The starting design is an antibody Fv modelled against an FHA domain-containing protein from a Chloroflexota bacterium. All structures here are computed, and every statement about binding is a prediction drawn from the modelled interface, not a measurement. Residues are numbered sequentially along each chain, not by an antibody scheme.

Target: MVRLSECGLPLENAPAFEAPDLAPPKLAVNDRTLQIPLQVELVIGRADPAREWMPDIDLLPFGGTSAAGVSRRHARLVWYGHWQIEDLDSANGTLLDRQRIEPHKPHDLKPGAIIQIGKLYLVYYG

Starting design: VH: QVQLVESGGGLIQPGGSLRLSCAASGFTFSNAHMSWVRQAPGKGLEWVSVIWLEGSTLYADSVKGRFTISRDNSKNTLYLQMNSLRAEDTAVYYCARFSLQYLALDYWGQGTLVTVSS VL: QSALTQPPSASGSPGQSVTISCTGTSSDLGAYGGVSWYQQHPGKAPKLMIYEVSKRPSGVPDRFSGSKSGNTASLTVSGLQAEDEADYYCSSAPNSDTGGVFGGGTKLTVL

Backbone model:
């Protein structure tokens, strides 16, 4: 059984479930492959050690600072039999395939999708 | 120092097949995203395909289903298999490195000419 | 059949400035920060001049500058020199929804 993230989002409407086909999403930021935990919900953002905050996918090592326009809780990936991305009302928004996505609205990820988070670009492989 | 050298161009009849190669040196090929771009004589540039470092691919609609991009990291070589060639595929084909950090093609080969004519 | 529209030609005298426009849809250019510009001399491969709308790779003179407003990106070449005579292309990178696009190109003539 894979739990939803403990990154500060409410879990009241997100039941625990089994996800037998779950595989980590394959992502690169810039020209580097991310290490991604096996979870049904993955928060993307920047770490903030002073607040004891760590997202599931930390962009800080890749230059994803506040100055680069990356929020602590910027976006999330959620597994619903396939991966979706959702902007978490980030300060600078999230672009998917060149278009700003509406906050809190899930969008499907297709292989080759380019995600812009601040000044960083990610590609979703599958 | 980065070098990209295309080969395999030539004259082919419509309906034929051709495989282009691009030999890469001066960088770690297995860590690079790569692309093919073409330019018909006297015309502009057209993205043909991209292959990401993990092997996922994208194609222009004009070539989807007919062209296949691939890579052999052990040989530092990028390939473009072109099937069911048409006259409109006549172009110089450039191999280029795609930088995700720049979201741009930062190094280009000199190109190889493909002519599709009866 | 380009989704990015450039004027087919532009010209200026040595020492002057010329601006080349690149207009797309919101899906091609909107809030997108990945616009790039390429210079191509006759018989040569393209060369990256501008990335991320306005940044220059190492070795590109600072008289080349880029900007974007809404759905229009611009390349400005100031202090024109004879070697700036070339074709210039804007581009947006491939994505999962659409293939990558180039503008139709602009032939810059230095008078």
């Amino acid at each position: 059984m894979v739990r939803l993230s403990e990154c500060g989002l409410p879990l009241e409407n997100a039941p625990a479930f089994e996800a037998p086909d779950l595989a980590p999403p394959k992502l690169a930021v810039n020209d580097r492959t991310l290490q991604i935990p096996l979870q049904v919900e993955l928060v993307i953002g920047r770490a903030d050690p002073a607040r004891e905050w760590m997202p599931d996918i930390d962009l800080l090592p890749f230059g994803g600072t506040s100055a680069a326009g990356v929020s602590r809780r910027h976006a999330r990936l959620v597994w619903y039999g396939h991966w979706q991305i959702e902007d978490l009302d980030s300060a600078n928004g999230t672009l998917l395939d060149r278009q700003r996505i509406e906050p809190h609205k899930p969008h499907d990820l297709k292989p080759g999708a380019i995600i812009q988070i601040g000044k960083l670009y990610l590609v979703y492989y599958g | 120092q980065v070098q990209l050298v295309e080969s395999g161009g030539g004259l082919i009849q419509p309906g034929g097949s051709l495989r282009l190669s691009c030999a890469a040196s001066g960088f770690t090929f297995s860590n690079a995203h790569m692309s093919w771009v073409r330019q018909a004589p006297g015309k502009g540039l057209e993205w043909v395909s991209v292959i990401w470092l993990e092997g996922s691919t994208l194609y222009a609609d004009s070539v989807k289903g007919r062209f296949t991009i691939s890579r052999d990291n052990s040989k530092n070589t990028l390939y473009l298999q072109m099937n069911s060639l048409r006259a409109e595929d006549t172009a110089v084909y450039y191999c280029a490195r795609f930088s995700l950090q720049y979201l741009a093609l930062d190094y280009w080969g000199q190109g190889t000419l493909v002519t599709v004519s009866s | 059949q380009s989704a990015l529209t450039q004027p087919p030609s532009a010209s200026g005298s040595p020492g002057q400035s010329v601006t080349i426009s690149c207009t797309g849809t919101s899906s091609d250019l909107g809030a997108y920060g990945g616009v790039s510009w390429y210079q191509q001399h006759p018989g040569k491969a393209p060369k990256l001049m501008i990335y991320e709308v306005s940044k220059r790779p190492s070795g590109v003179p600072d008289r080349f500058s880029g900007s974007k407003s809404g759905n229009t990106a611009s390349l400005t070449v100031s202090g024109l020199q004879a070697e700036d005579e070339a074709d210039y292309y804007c581009s947006s990178a491939p994505n999962s929804d659409t293939g990558g696009v180039f503008g139709g190109g602009t032939k810059l003539t230095v008078l």

The heavy chain covers a largely nonpolar stretch of the target's strands. Heavy Trp52 lies against target Val123 and Tyr125, heavy Leu100 against Asn30 and Tyr121 through Val123, and heavy Leu103 against Ile114 and Tyr121. The light chain meets a charged loop: light Asp28 forms a salt bridge with target Arg98, and CDR-L3 hydrogen-bonds to target Asp97 and Arg98. This design is the first reference, and a candidate replaces the reference only if it is predicted to bind better.

Incorporating heavy His33Lys + light Tyr32Gly + light Ala93Trp is predicted to reduce affinity sharply. The candidate cannot be placed reliably, so only the old contacts are known. Heavy His33 grazes target Asn30, Asp31 and Tyr125, light Tyr32 grazes target Leu95 and Gln116, and the backbone of light Ala93 hydrogen-bonds to target Arg98. An indole may crowd that bond, but the other mutations could equally be responsible.

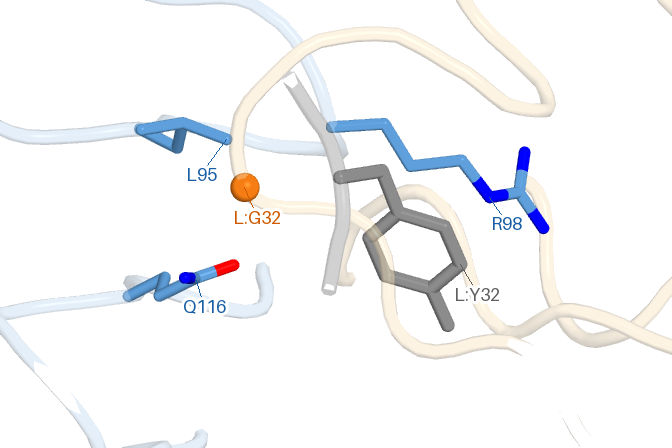
Light Tyr32Gly, overlaid on the earlier pose near target Leu95, Arg98 and Gln116, with the old side chain gray, the new one orange and target residues blue. Only one of the repeated predictions is pictured each time, with dashes for its possible hydrogen bonds; the discussion ignores those that don't recur across predictions.

With heavy Leu100Asp + light Gly33Pro, predicted binding goes down steeply, again without a dependable pose. Heavy Leu100 sits against target Tyr121, Leu122 and Val123, where a carboxylate would probably shed water and find no charged partner. Light Gly33 only brushes target Gln116 and Tyr121, although proline could also distort its loop.

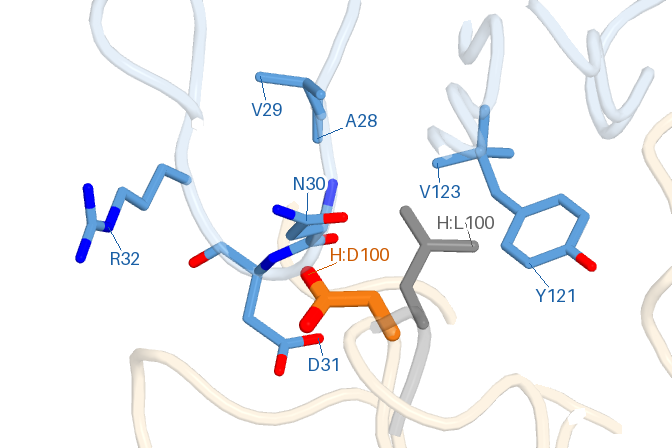
Heavy Leu100Asp, overlaid on the earlier pose near target Val29, Asn30, Tyr121 and Val123.

Against the reference, light Ser27Asn + light Glu52Tyr + light Ser96Asp is predicted to be far weaker. The new contacts are unknown because the pose is uncertain. In the reference, light Ser27 skims the target's Asp97 to Gln99 segment, light Glu52 rests on target Tyr121, and light Ser96 hydrogen-bonds to target Asp97. Putting one aspartate beside another is a plausible liability, though not an isolated one.

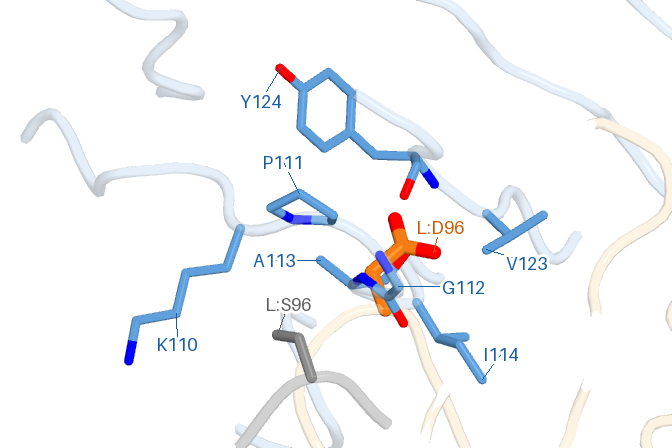
Light Ser96Asp, overlaid on the earlier pose near target Lys110, Gly112 and Ala113.

Incorporating heavy Leu53Tyr + light Ala31Glu is expected to lower affinity greatly, and no trustworthy complex emerges. Heavy Leu53 leans on target Asp31, where a rigid ring may fit less well. Light Ala31 lies at the margin of target Leu95 and Arg100, so glutamate might seem to suit the nearby positive charge. The old contacts do not explain the loss.

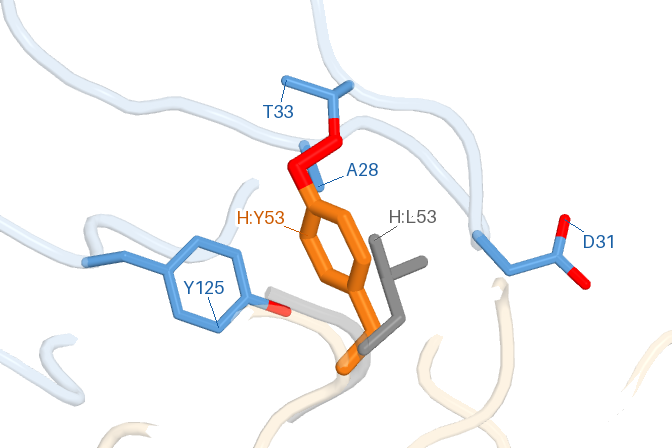
Heavy Leu53Tyr beside target Ala28, Asp31, Thr33 and Tyr125.

With heavy Ser56Phe + light Asn95Ser, predicted binding goes up. Heavy position 56 gives up a hydrogen bond to the backbone of target Tyr125, but the new ring spans target Pro111, Gly112 and Tyr125. Light Ser95 touches target Asp97 as the asparagine did. Elsewhere, heavy Leu53 reaches target Arg32, and light Ser92 loses its packing against target Arg98. Broader nonpolar coverage by the ring is a reasonable explanation, but the mutations are not separated. Both enter the reference.

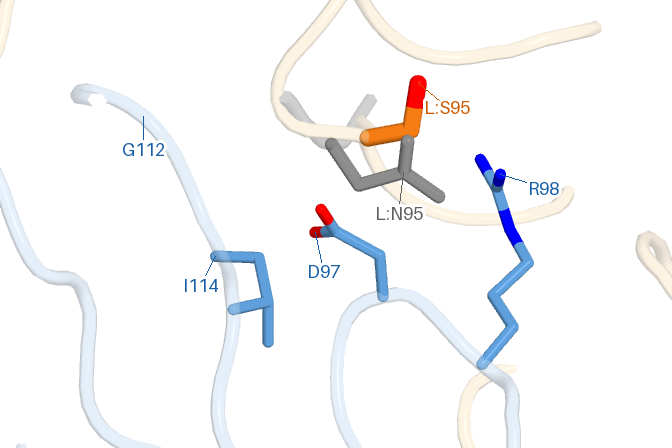
Light Asn95Ser beside target Asp97, Arg98, Gly112 and Ile114.

Compared with this reference, heavy Trp52Tyr is predicted to be stronger. As the only mutation, it accounts for the gain, although the contacts do not show why. Tryptophan here touches target Ile114, Val123 and Tyr125, while tyrosine keeps only Val123 and Tyr125. The smaller ring may settle more easily near the new heavy Phe56. Heavy Tyr52 is carried forward.

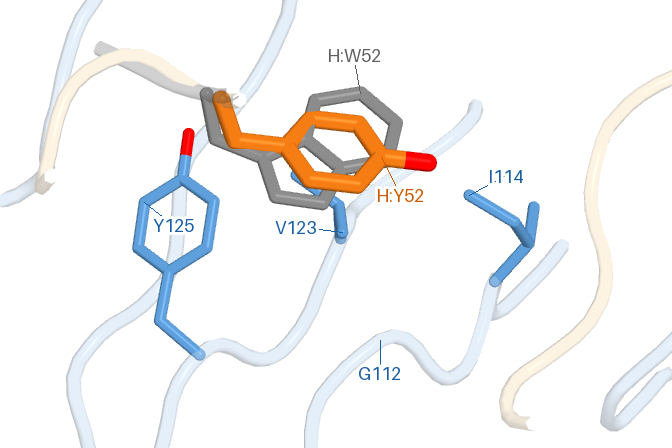
Heavy Trp52Tyr beside target Gly112, Ile114, Val123 and Tyr125.

Incorporating light Asp28Asn is predicted to leave affinity about the same. The starting salt bridge is absent from the current reference, where light Asp28 only grazes target Arg98 and Gln99. Asparagine likewise grazes Arg98, and heavy Leu100 loses a contact with target Ala28. The charge appears to contribute little in this pose, and the reference stands.

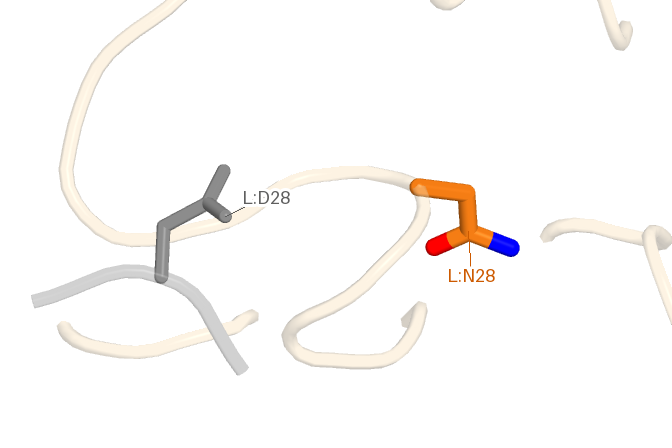
Light Asp28Asn, with the old binder overlaid on the new pose and no target residue near enough to draw.

With light Gly33Leu + light Glu52Arg + light Asp97Asn, predicted binding falls steeply and the placement becomes unreliable. The backbone of light Gly33 hydrogen-bonds to target Tyr121 in the reference, a close approach that leucine could obstruct. Light Glu52 and light Asp97 lie loosely by target Lys119 and Lys110, respectively, so both other mutations make the charge less complementary. Light positions 33 and 52 have each appeared earlier in a candidate with a large predicted loss, but never alone.

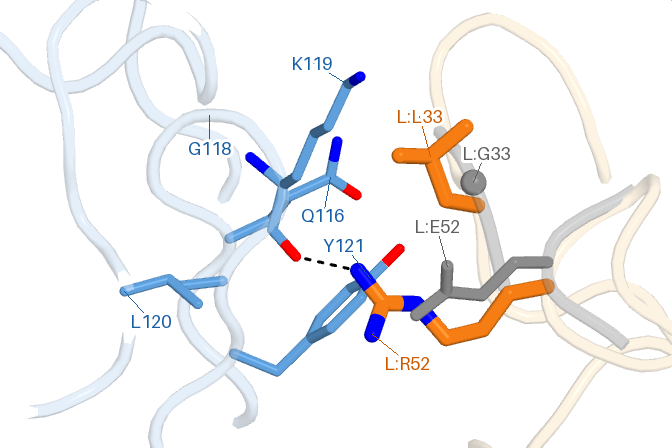
Light Gly33Leu and light Glu52Arg beside target Gln116, Lys119, Leu120 and Tyr121.

Relative to the reference, heavy Tyr52Asp + light Leu29Pro + light Pro94Phe is predicted to be much weaker, with no credible pose. Aspartate replaces the ring covering target Val123 and Tyr125 with a short, charged group. Light Leu29 has no persistent target contact, and light Pro94 only skims target Arg98 and Ile114, but adding or removing proline could reshape either loop.

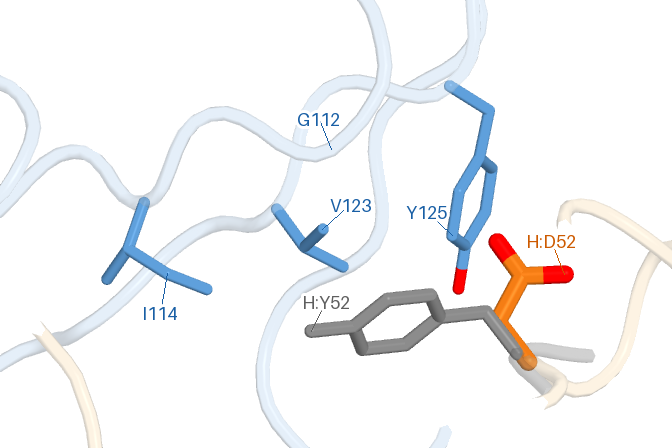
Heavy Tyr52Asp, overlaid on the earlier pose near target Gly112, Ile114, Val123 and Tyr125.

Incorporating light Ser96Asp + light Val101Leu is predicted to reduce affinity. Light Asp96 still lies against target Lys110, Gly112 and Ala113, but the hydrogen bonds to target Asp97 disappear and the two negative charges sit close together. Light position 101 makes no lasting target contact in either form. Repulsion and lost bonding are therefore the likelier cause, and the nearby lysine apparently does not compensate. The reference is unchanged.

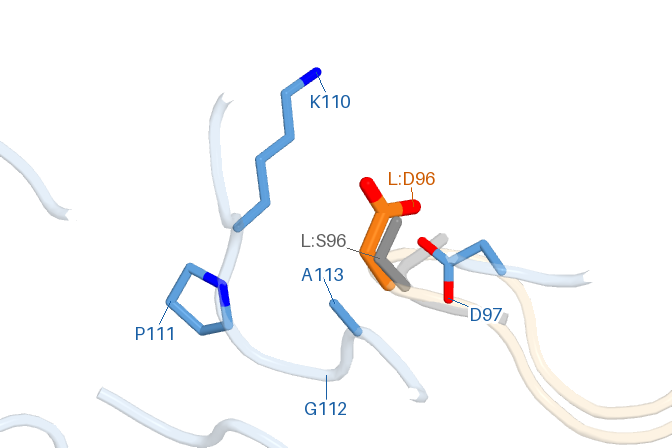
Light Ser96Asp beside target Asp97, Lys110, Gly112 and Ala113.

With light Gly34Pro + light Ala93Gly, predicted binding rises. Light Gly34 hardly reaches target Tyr121, whereas proline rests against both Tyr121 and Arg98. Light Gly93 keeps its backbone hydrogen bond to target Arg98, and the backbone of light Pro94 gains one. In exchange, light Tyr32 loses its packing against that arginine and light Ser92 its hydrogen bond. Proline may fill a gap while glycine lets CDR-L3 adjust, and the pair joins the reference.

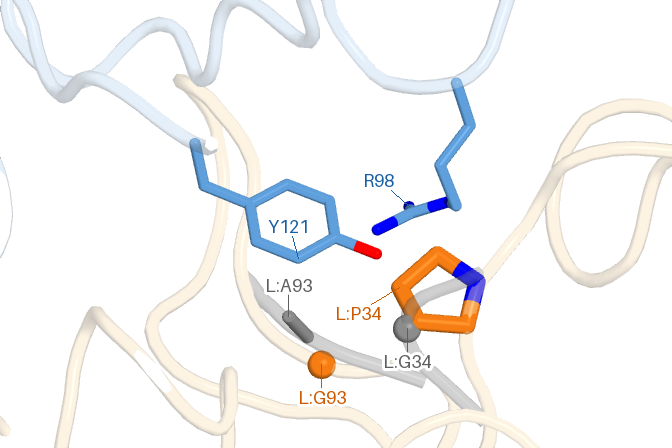
Light Gly34Pro and light Ala93Gly beside target Arg98 and Tyr121.

Against the updated reference, heavy Phe56Tyr + light Ser96Ala is predicted to be roughly equivalent, and is not adopted. Heavy Tyr56 keeps target Pro111 and Tyr125 but loses Gly112. Light Ala96 gives up the side-chain hydrogen bond to target Asp97 while retaining its packing and its backbone bonds to target Asp97 and Gly112. Unless the mutations offset each other, either ring serves and the serine hydroxyl is dispensable.

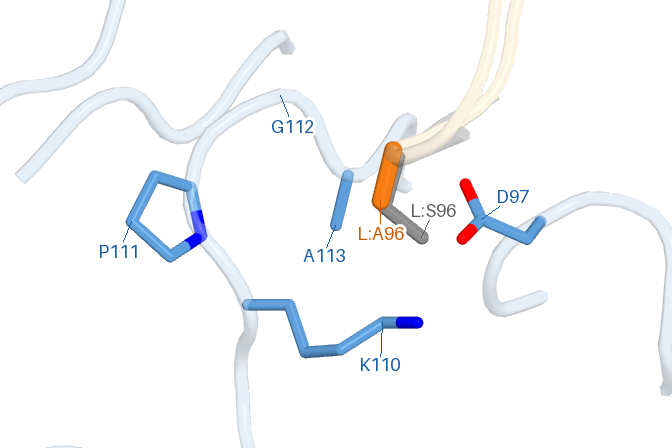
Light Ser96Ala beside target Asp97, Lys110, Pro111, Gly112 and Ala113.

Incorporating heavy Tyr102Leu + light Tyr32Asp + light Gly99Ala is predicted to boost affinity. Light Tyr32 lies against target Leu95 and Arg100; aspartate keeps the leucine contact and forms a salt bridge with the arginine. Around target Arg98, light Ser92 gains packing and light Ser95 a hydrogen bond, while light Pro94 loses its backbone bond. Heavy Leu100 also loses target Ala28. The salt bridge is the most direct explanation, since the other mutated positions have no consistent target contact, but they may act through loop shape. All three are carried forward.

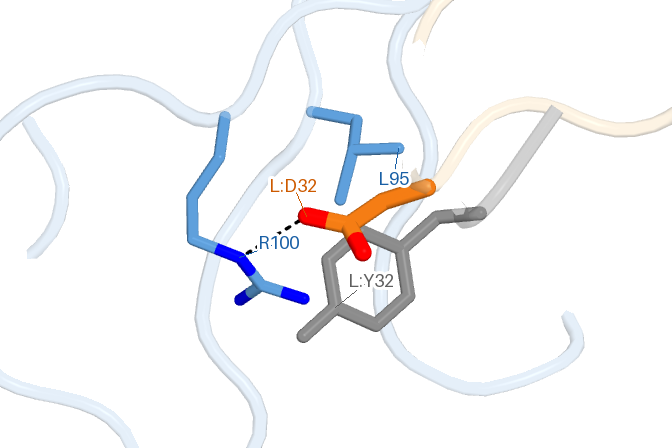
Light Tyr32Asp beside target Leu95 and Arg100.

With light Ser27Glu + light Ser96Ala, predicted binding stays about level, so the reference is retained. Light position 27 bonds to target Arg98 through its backbone with either residue, and glutamate adds no salt bridge. Light Ala96 again loses only its side-chain bond to target Asp97, while light Asp32 slips off target Leu95. The result supports the view that light position 96 works mainly through its backbone and close fit.

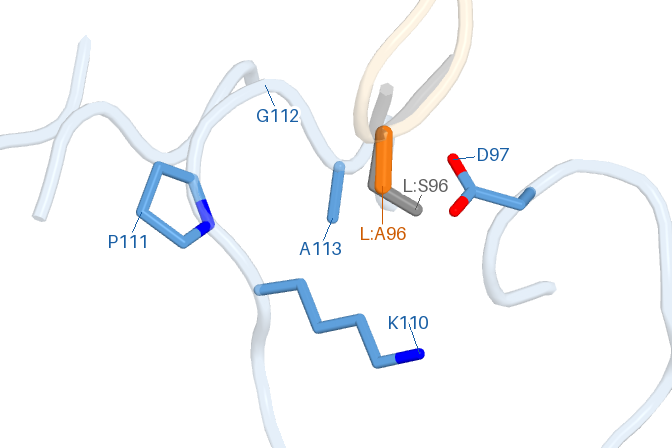
Light Ser96Ala with target Asp97, Lys110, Gly112 and Ala113 around it.

Compared with the reference, heavy Phe56Ser + light Pro34Gly + light Ser95Asn is predicted to be far weaker. Each mutation restores a starting residue. Heavy Ser56 touches target Tyr125 but not Pro111 or Gly112, light Gly34 only brushes target Tyr121, and light Asn95 lacks the hydrogen bond to target Arg98. Heavy Leu53 also loses target Arg32, and heavy Leu100 loses target Val29 and Leu122. The reverted positions evidently matter as a group, though their shares are unknown.

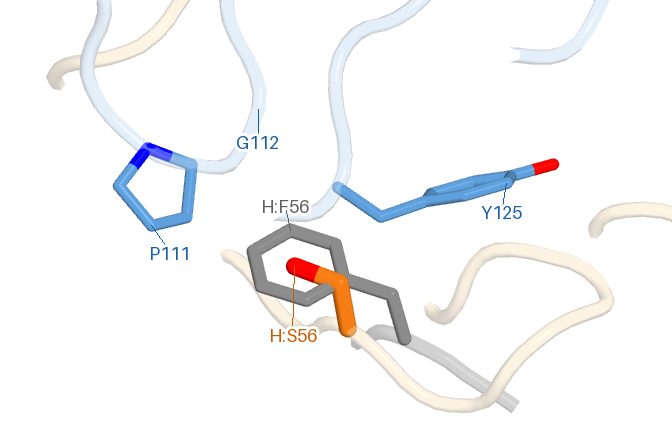
Heavy Phe56Ser beside target Pro111, Gly112 and Tyr125.

Incorporating heavy Tyr52Phe + light Asp28Gly + light Pro94Arg is expected to reduce affinity sharply, and the pose is unresolved. Phenylalanine keeps a ring for target Val123 and Tyr125, so this result cannot establish that the hydroxyl is needed. Glycine may loosen the backbone at light position 28, which now hydrogen-bonds to target Arg98. Light Pro94Arg removes a loop constraint and brings positive charge near that same arginine.

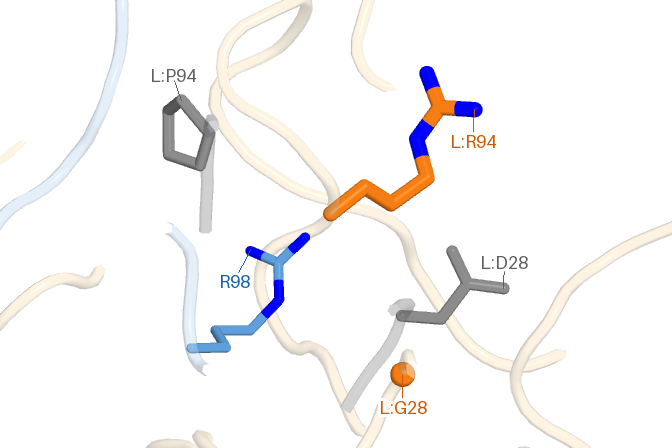
Light Pro94Arg and light Asp28Gly, overlaid on the earlier pose near target Arg98.

The best design overall is thus the reference established by heavy Tyr102Leu + light Tyr32Asp + light Gly99Ala. It also carries heavy Trp52Tyr + Ser56Phe and light Gly34Pro + Ala93Gly + Asn95Ser. It is predicted to bind far better than the start, and its interface is modelled with confidence.

Final design: VH: QVQLVESGGGLIQPGGSLRLSCAASGFTFSNAHMSWVRQAPGKGLEWVSVIYLEGFTLYADSVKGRFTISRDNSKNTLYLQMNSLRAEDTAVYYCARFSLQLLALDYWGQGTLVTVSS VL: QSALTQPPSASGSPGQSVTISCTGTSSDLGADGPVSWYQQHPGKAPKLMIYEVSKRPSGVPDRFSGSKSGNTASLTVSGLQAEDEADYYCSSGPSSDTAGVFGGGTKLTVL

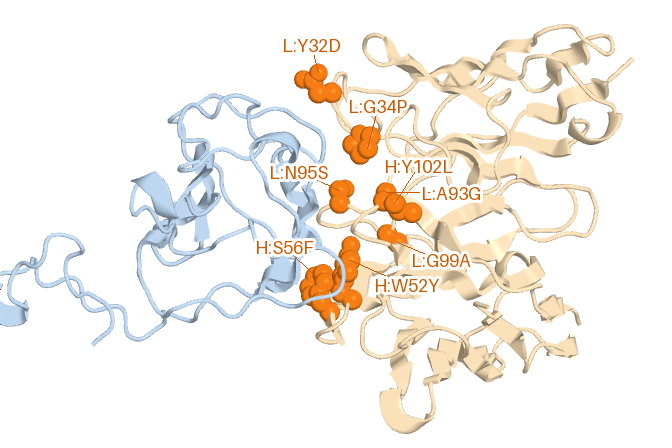
The whole final complex, with the target pale blue, the binder pale orange and side chains that differ from the start shown as orange spheres.

The predictions favor nonpolar coverage of the target surface running from Pro111 to Tyr125. Heavy position 52 does better with tyrosine than tryptophan, the only gain traced to a single mutation. Heavy position 56 suits phenylalanine or tyrosine, and leucines at heavy 100 and 103 join light Pro34 around target Tyr121. On the charged side, the models favor aspartate at light 32 opposite target Arg100, and small residues at light 93 and 95 hydrogen-bonding to target Arg98. Light 96 suits serine or alanine, which preserve the backbone bonds to target Asp97 and Gly112. Negative charge at light 27 or 28 brings no evident benefit.

The clearest feature to avoid is an acid at light 96, beside target Asp97. The predictions also weigh against aspartate at heavy 52 or 100, bulk at light 93, and replacing light Gly33, Glu52 or Pro94, although each of these cautions rests on candidates with several mutations.